The target was a toxin from unclassified Elusimicrobiota, or possibly one domain of it.

Target sequence: MAASRKQVQNFLTNFKKAAQQELSVIPRKINLEFLTQHGLTPKERKEVILGLTVKDYFKGPEGDERAPGPQDIWFFGVEYQYLEIYIKLQLVEEKEESTGTAIKHAKCISFHQAQWPMRYPYEGE

Starting minibinder sequence: MSEAFEKMLKRMDKEELRELFLEIYNFIKEGGFDSDDREIKSYLFDGIEEYLKNNNDKTAKEILEKFEEILKKR

This is the structural model for those sequences.
Amino acid sequence: MAASRKQVQNFLTNFKKAAQQELSVIPRKINLEFLTQHGLTPKERKEVILGLTVKDYFKGPEGDERAPGPQDIWFFGVEYQYLEIYIKLQLVEEKEESTGTAIKHAKCISFHQAQWPMRYPYEGE
Amino acid sequence: MSEAFEKMLKRMDKEELRELFLEIYNFIKEGGFDSDDREIKSYLFDGIEEYLKNNNDKTAKEILEKFEEILKKR
Repeated sequence: MAASRKQVQNFLTNFKKAAQQELSVIPRKINLEFLTQHGLTPKERKEVILGLTVKDYFKGPEGDERAPGPQDIWFFGVEYQYLEIYIKLQLVEEKEESTGTAIKHAKCISFHQAQWPMRYPYEGE
Repeated sequence: MSEAFEKMLKRMDKEELRELFLEIYNFIKEGGFDSDDREIKSYLFDGIEEYLKNNNDKTAKEILEKFEEILKKR
């Protein structure tokens, strides 16, 4: 079941707030290959992610088999320089020891060429 | 080194190169290669550390060339 437009916007707002401080991209072969094959830089990758809107939403949230609990994965796609890019994002909550305050870390699990066409529920808006 | 790789290298400033090399470093550290290529792993670790210390563009090119070779290896 697709998330509502409001839920997607809320995720993006929260994700971008965390990502402005620090964005962590999972160092996977497919992510690194995408940058080198197409000549994209880490800065350009961050700019694409920070520029995502509700129109780029594809699906999610979905559970993350690698991490327990509410660390849901959100899926986006965007056309950048004629490449259709598949993007998986996650906010990971971590409790700060000194304050007990929850700290959210922005993670990008996937940033690479889309393998299949993706459908965007809100692209007409 | 591929044309896309060359363009990527020319467009990155030193901060971006350091960020990319840390990502490559962590990829190797987490066992991202499928092979037992210990010599290549050691070369990349040593090369990246040397780059971070000296900021030598020639060393950066050599690191990326070796990394591209490894990425092509399946």

Nothing was tested at the bench, and all structures and effects on binding were computed.

## Mutant 1: E30V

The E30V variant showed essentially unchanged predicted binding. Binder E30, on helix 2, only grazed target P27, and valine made no lasting contact with the target. The glutamate had probably contributed little to the interface. The starting design remained the running best.

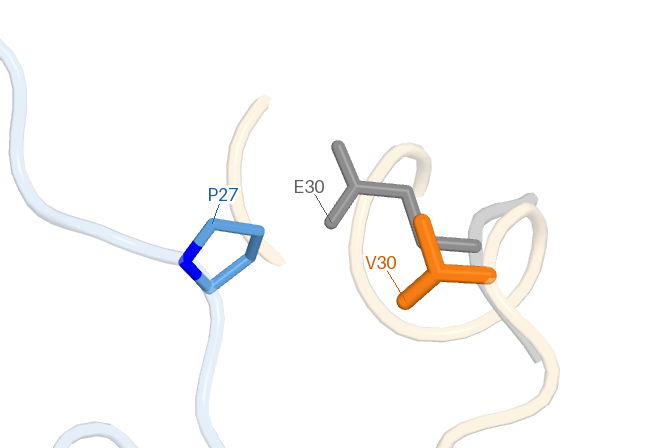
E30V is shown near target P27, with the old side chain gray, the new one orange and target residues blue. The close-ups each come from a single predicted structure, whose polar contacts are dashed; only those that persist from model to model count as bonds in the text.

## Mutant 2: L22S

L22S left the binder's modelled hold on the target looser than that of the running best. Neither side chain at this helix 2 position had a stable target contact. Elsewhere, binder R11, E23 and F67 lost their packing on target T41, P27 and L32, respectively, while binder D37 gained a salt bridge to target K29. Serine is smaller than leucine and less suited to helices, so it may have unsettled the helix. Leucine stayed.

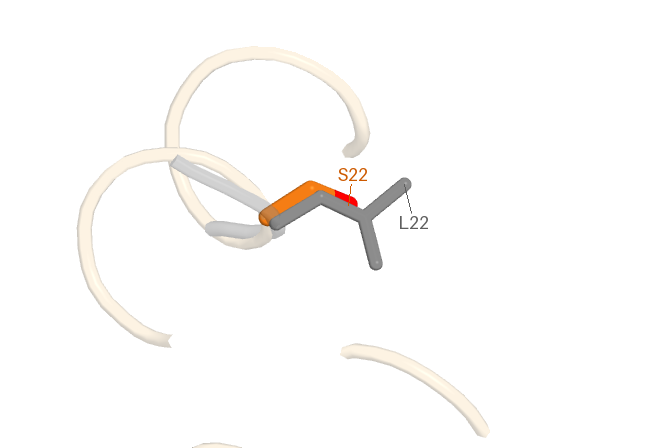
L22S is shown with no target residue near enough to draw.

## Mutant 3: M8K

With M8K, the predicted affinity fell. Binder M8, on helix 1, had rested against target L35, T36 and G39, whereas the lysine mutant could not be placed reliably. Lysine is about as long as methionine but ends in a charge, which was probably costly to bury against this uncharged patch. The change was dropped.

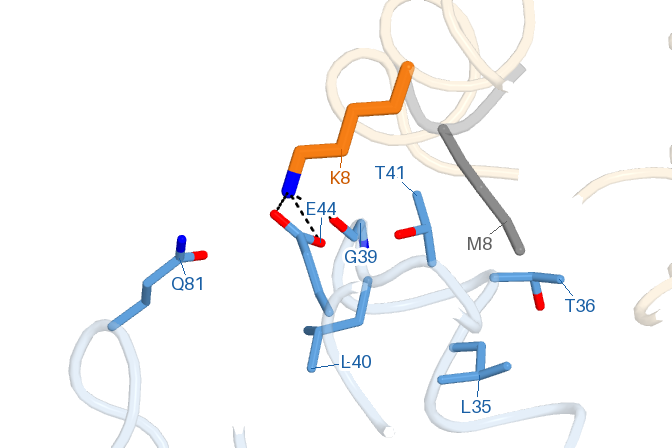
M8K is shown with target L35, T36, G39 and their neighbors.

## Mutant 4: E23D

The E23D variant showed poorer predicted binding. Binder E23, on helix 2, had lain against target P27 and L32 and formed a salt bridge with target R45. Aspartate kept only the P27 contact, and binder N26 lost its own contact with that proline.

Binder E19 picked up a bridge to target R45, and binder M12 and F67 gained packing on target P42 and T36, respectively, but these did not compensate. The position seemed to need glutamate's reach as well as its charge, and E23 was retained.

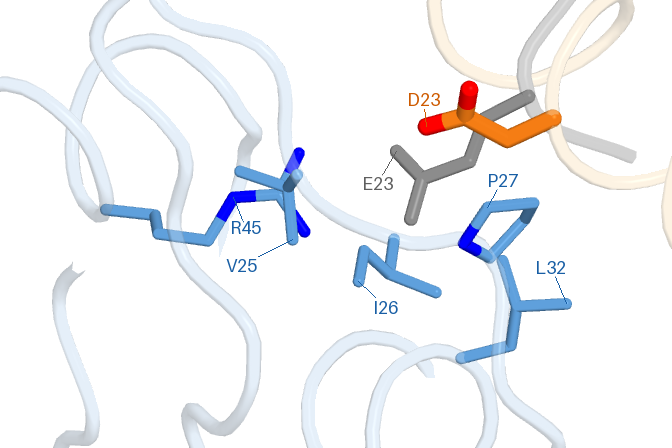
E23D is shown with target V25, I26, P27, L32 and R45.

## Mutant 5: E16M

E16M left the modelled hold much looser than that of the running best. Binder E16, on helix 2, had hydrogen-bonded to target T41 and to the backbone of target K43, and had also packed against K43. With methionine, no trustworthy arrangement of the complex emerged. Its side chain is a poor hydrogen-bond partner, so losing the carboxylate was the likely cause. The change was discarded.

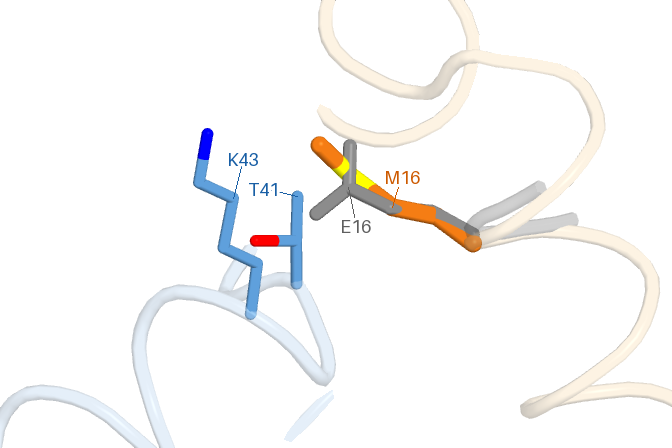
E16M is shown with target T41 and K43.

## Mutant 6: E16F

With E16F, the predicted affinity fell steeply. The binder's placement was again uncertain, so no new contacts could be read. Phenylalanine could not replace glutamate's hydrogen bonds to target T41 and the K43 backbone. Similar results from a flexible chain and a rigid ring suggested that hydrophobic surface was no substitute for polar bonding here. The running best was unchanged.

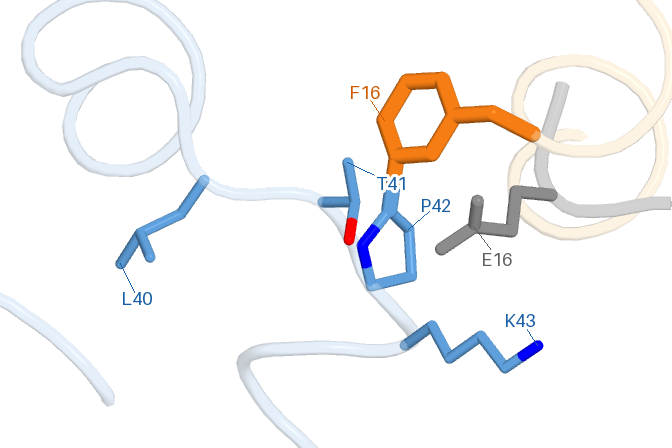
E16F is shown with target L40, T41, P42 and K43.

## Mutant 7: E16D

The E16D variant showed better predicted binding. Aspartate gave up the hydrogen bond to target T41, but kept the backbone bond and packing at target K43 and added packing on target P42. Binder M8 also came to rest on target T41.

Unlike methionine and phenylalanine, aspartate preserved the carboxylate, and its shorter chain may have seated that group more snugly at the start of the target helix. E16D became the running best.

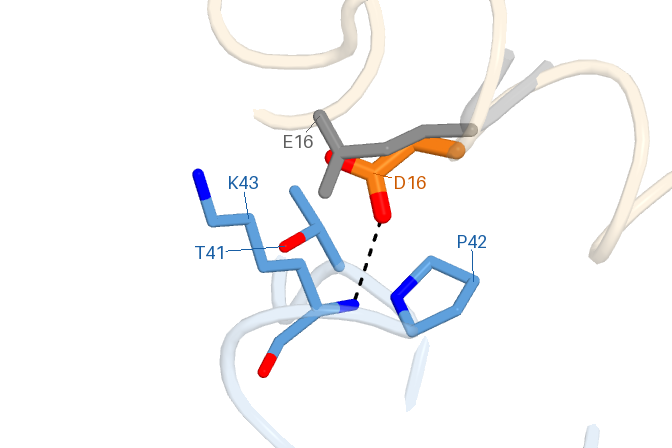
E16D is shown with target T41, P42 and K43.

## Mutant 8: L71H

L71H left the modelled hold looser than that of the running best. Binder L71, on helix 4, had packed against target K29 and E33, presumably along the hydrocarbon portions of those charged side chains. The more polar histidine settled against neither. Binder F67 also came off target L32, although binder Y43 gained contact with target T36. The change was not kept.

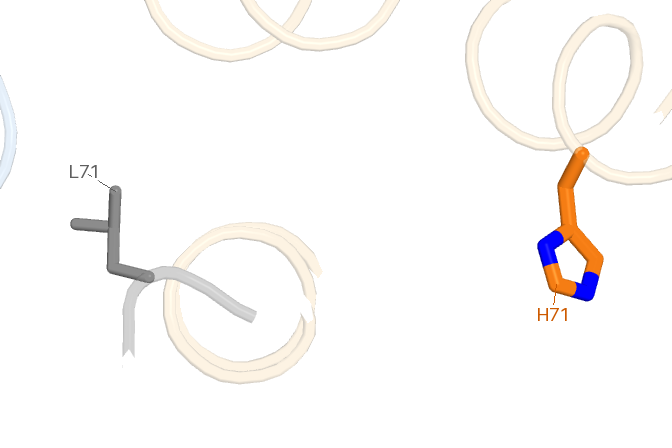
L71H is shown with the old binder overlaid on the new pose and no target residue in drawing range.

## Mutant 9: L71E

With L71E, the predicted affinity fell. Glutamate might in principle have paired with target K29, but it formed no persistent target contact, and binder F67 again lost target L32. Repulsion from target E33 was possible, though the similar result with histidine pointed more simply to the loss of leucine's nonpolar packing. L71 remained.

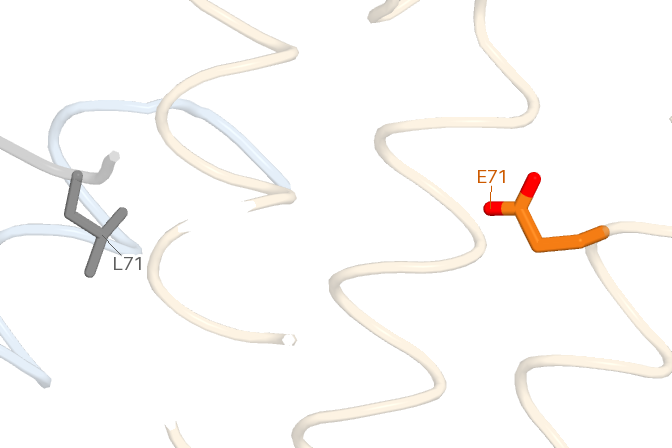
L71E is shown with the old binder superimposed on the new pose and no target residue close enough to include.

## Mutant 10: E23K

The E23K variant showed far poorer predicted binding. In the running best, binder E23 packed on target V25 and L32 and paired with target R45. The lysine mutant had no dependable placement. Aspartate had already lost the salt bridge, but lysine also put a positive charge near the arginine, which plausibly explained the larger penalty. The change was set aside.

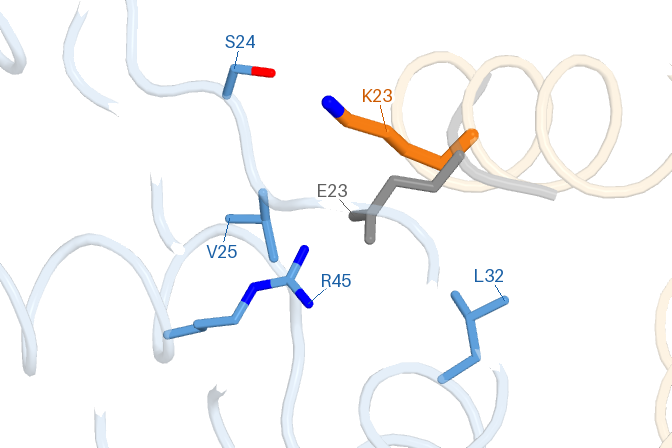
E23K is shown with target S24, V25, L32 and R45.

## Mutant 11: F5L

F5L left the modelled hold tighter than that of the running best. At this helix 1 position, leucine packed on target T36 just as phenylalanine had, while binder M8 lost its contact with target T41. The contacts did not explain the gain, although a smaller hydrophobic side chain may have fitted more easily against the threonine. F5L joined E16D in the running best.

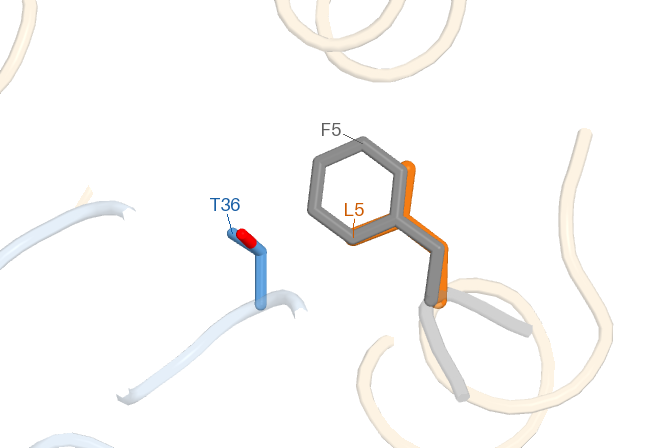
F5L is shown with target T36.

## Mutant 12: F45I

With F45I, the predicted affinity rose. Neither phenylalanine nor isoleucine at this position on binder helix 3 engaged the target consistently, but binder M12 gained packing on target P42. The benefit was presumably indirect, perhaps through the way the binder's helices fitted together. The running best now carried F5L+E16D+F45I.

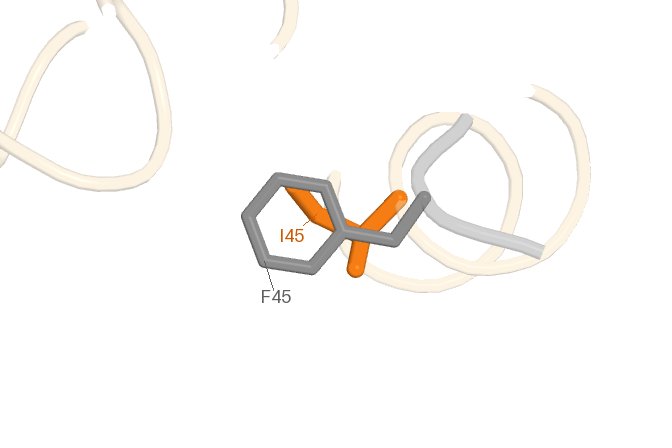
F45I is shown with no target residue within drawing distance.

## Mutant 13: I40F

The I40F variant showed poorer predicted binding. Position 40, also on binder helix 3, had no regular target contact before or after. However, binder D13 lost its salt bridge to target K43, and binder F33 lost its packing on target K29. The larger ring may have displaced the loops carrying those binder residues. Isoleucine was retained.

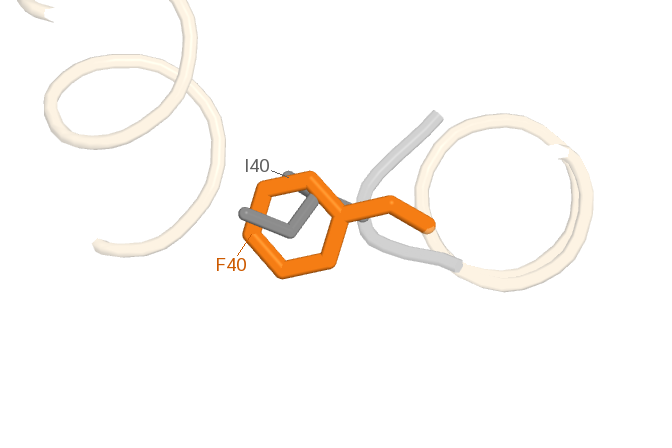
I40F is shown with no target residue nearby to draw.

## Mutant 14: G31H

G31H left the modelled hold far looser than that of the running best. Binder G31, in the loop after helix 2, had no stable target contact, and histidine merely brushed target P27. Binder A4 gained packing on target H38, but binder M12, F33 and F67 lost target P42, K29 and L32, respectively. Glycine permits backbone angles that strain other residues, and this loop may have depended on that freedom. G31 stayed.

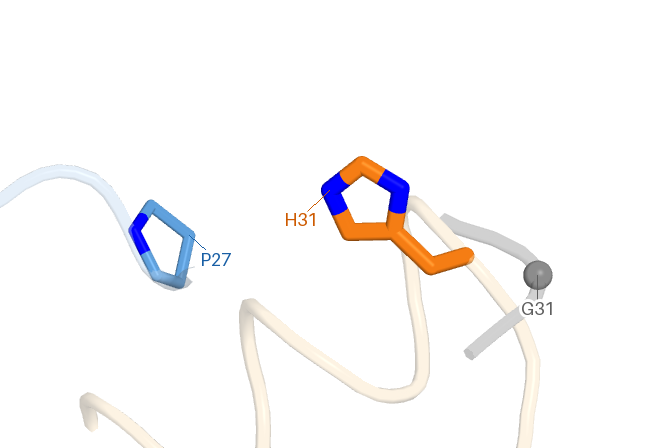
G31H is shown with target P27.

## Mutant 15: E23I

With E23I, the predicted affinity dropped sharply. Binder E23 had packed on target V25, P27 and L32 while bridging to target R45. Isoleucine lost all of these and touched target P42 instead.

The wider interface shifted too. Binder M8 exchanged target T36 for T41, binder R11 lost its packing on T41, and binder L20 replaced M12 against target P42. Together with aspartate and lysine, this suggested that only glutamate, of the residues tried, had both the length and the charge for this site. The change was dropped.

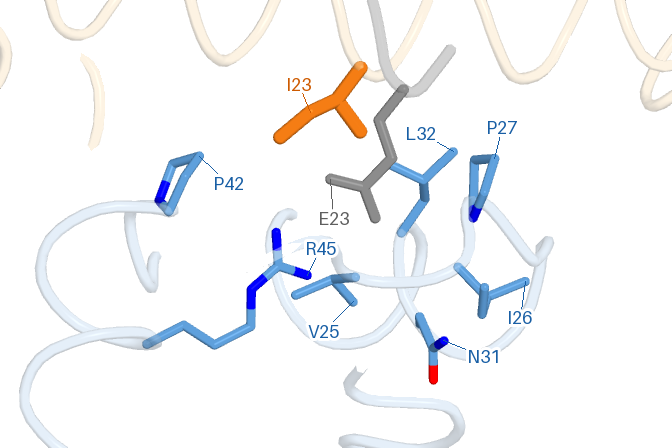
E23I is shown with target V25, P27, L32, P42, R45 and their neighbors.

## Mutant 16: F67E

The F67E variant showed much poorer predicted binding. Binder F67, on helix 4, had lain against target L32 and T36, and glutamate held neither. Binder M12, F33 and L71 also lost target P42, K29 and E33, respectively. Replacing the ring with a charge probably removed hydrophobic cover from target L32 and loosened the surrounding packing. Phenylalanine was kept.

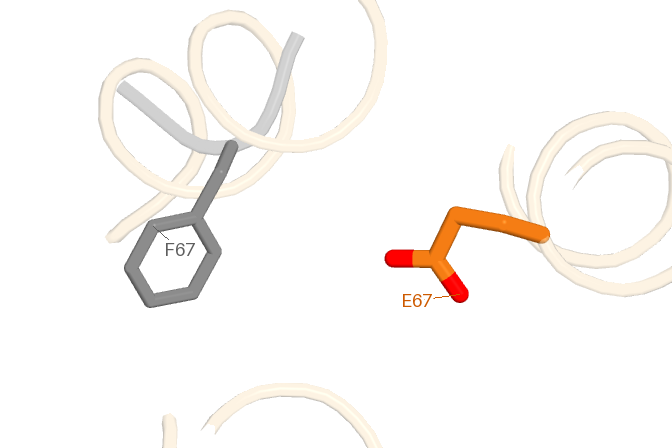
F67E is shown with the old binder overlaid on the new pose and no target residue near enough to appear.

## Mutant 17: L71T

L71T left the modelled hold much looser than that of the running best. Threonine did not maintain leucine's packing on target K29 and E33. Binder M12 lost target P42, and binder D13 and E19 lost their salt bridges to target K43 and R45, respectively.

As with histidine and glutamate, a more polar side chain seemed unable to stand in for leucine. Threonine's shortness and weak helix preference may have added to the cost. L71 was retained.

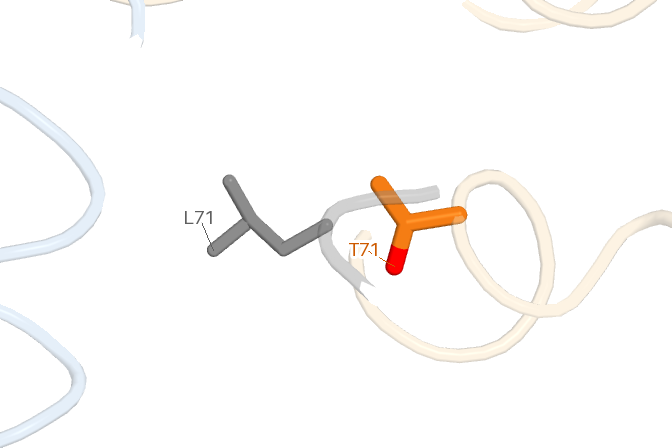
L71T is shown with the old binder superimposed on the new pose and no target residue in range.

## Mutant 18: R11K

With R11K, the predicted affinity stayed about where it was. On binder helix 1, lysine reproduced arginine's hydrogen bond to the target G39 backbone, its packing on target T41 and its salt bridge with target E44. Either long, positive side chain appeared to serve. Binder M12 lost target P42 without a clear penalty, suggesting that this contact was not decisive alone. The running best kept arginine.

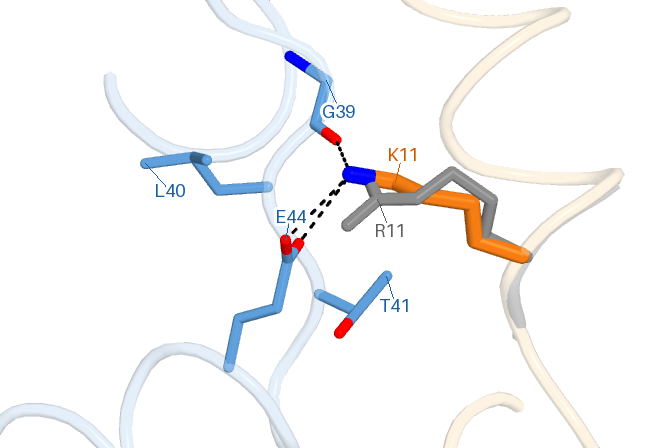
R11K is shown with target G39, L40, T41 and E44.

## The final design

The best design overall carried F5L+E16D+F45I. Its predicted binding was far better than that of the starting design, and its interface was modelled with confidence.

Final sequence: MSEALEKMLKRMDKEDLRELFLEIYNFIKEGGFDSDDREIKSYLIDGIEEYLKNNNDKTAKEILEKFEEILKKR

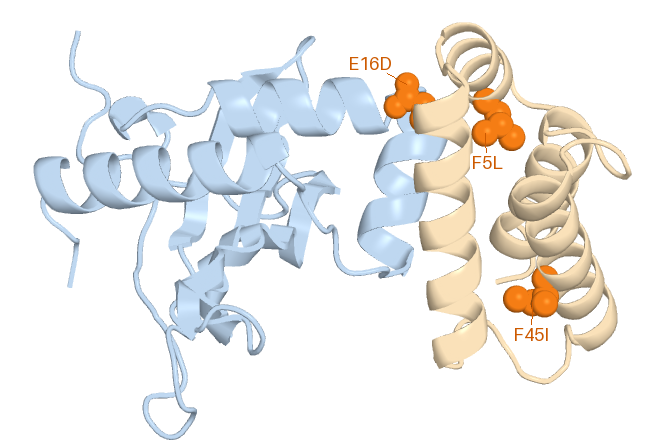
The final complex is shown with the target pale blue, the binder pale orange and the side chains that differ from the start as orange spheres.

## What the target wanted

The predictions favored hydrophobic side chains along the target surface from K29 to G39. Binder M8 covered target L35, T36, G39 and L40, binder F67 covered target L32 and T36, and binder L71 lay against target K29 and E33. At binder position 5, leucine was preferred to phenylalanine against target T36. Binder F27 packed on target P27, R28, K29 and L32, but was never varied.

Around target T41 to R45, the predictions favored well-placed charges. These were a short aspartate at binder position 16 for the target K43 backbone, a full-length glutamate at binder position 23 for target R45, and arginine or lysine at binder position 11 for target E44. Binder D13 and E19 added salt bridges to target K43 and R45, respectively, though neither was tested directly.

Among binder residues without stable target contacts, the predictions favored keeping L22, G31 and I40 and using isoleucine at position 45, while position 30 tolerated valine. They argued against charged or polar replacements at binder positions 8, 67 and 71, hydrophobic residues at position 16, and any shortening, removal or reversal of the acidic side chain at position 23.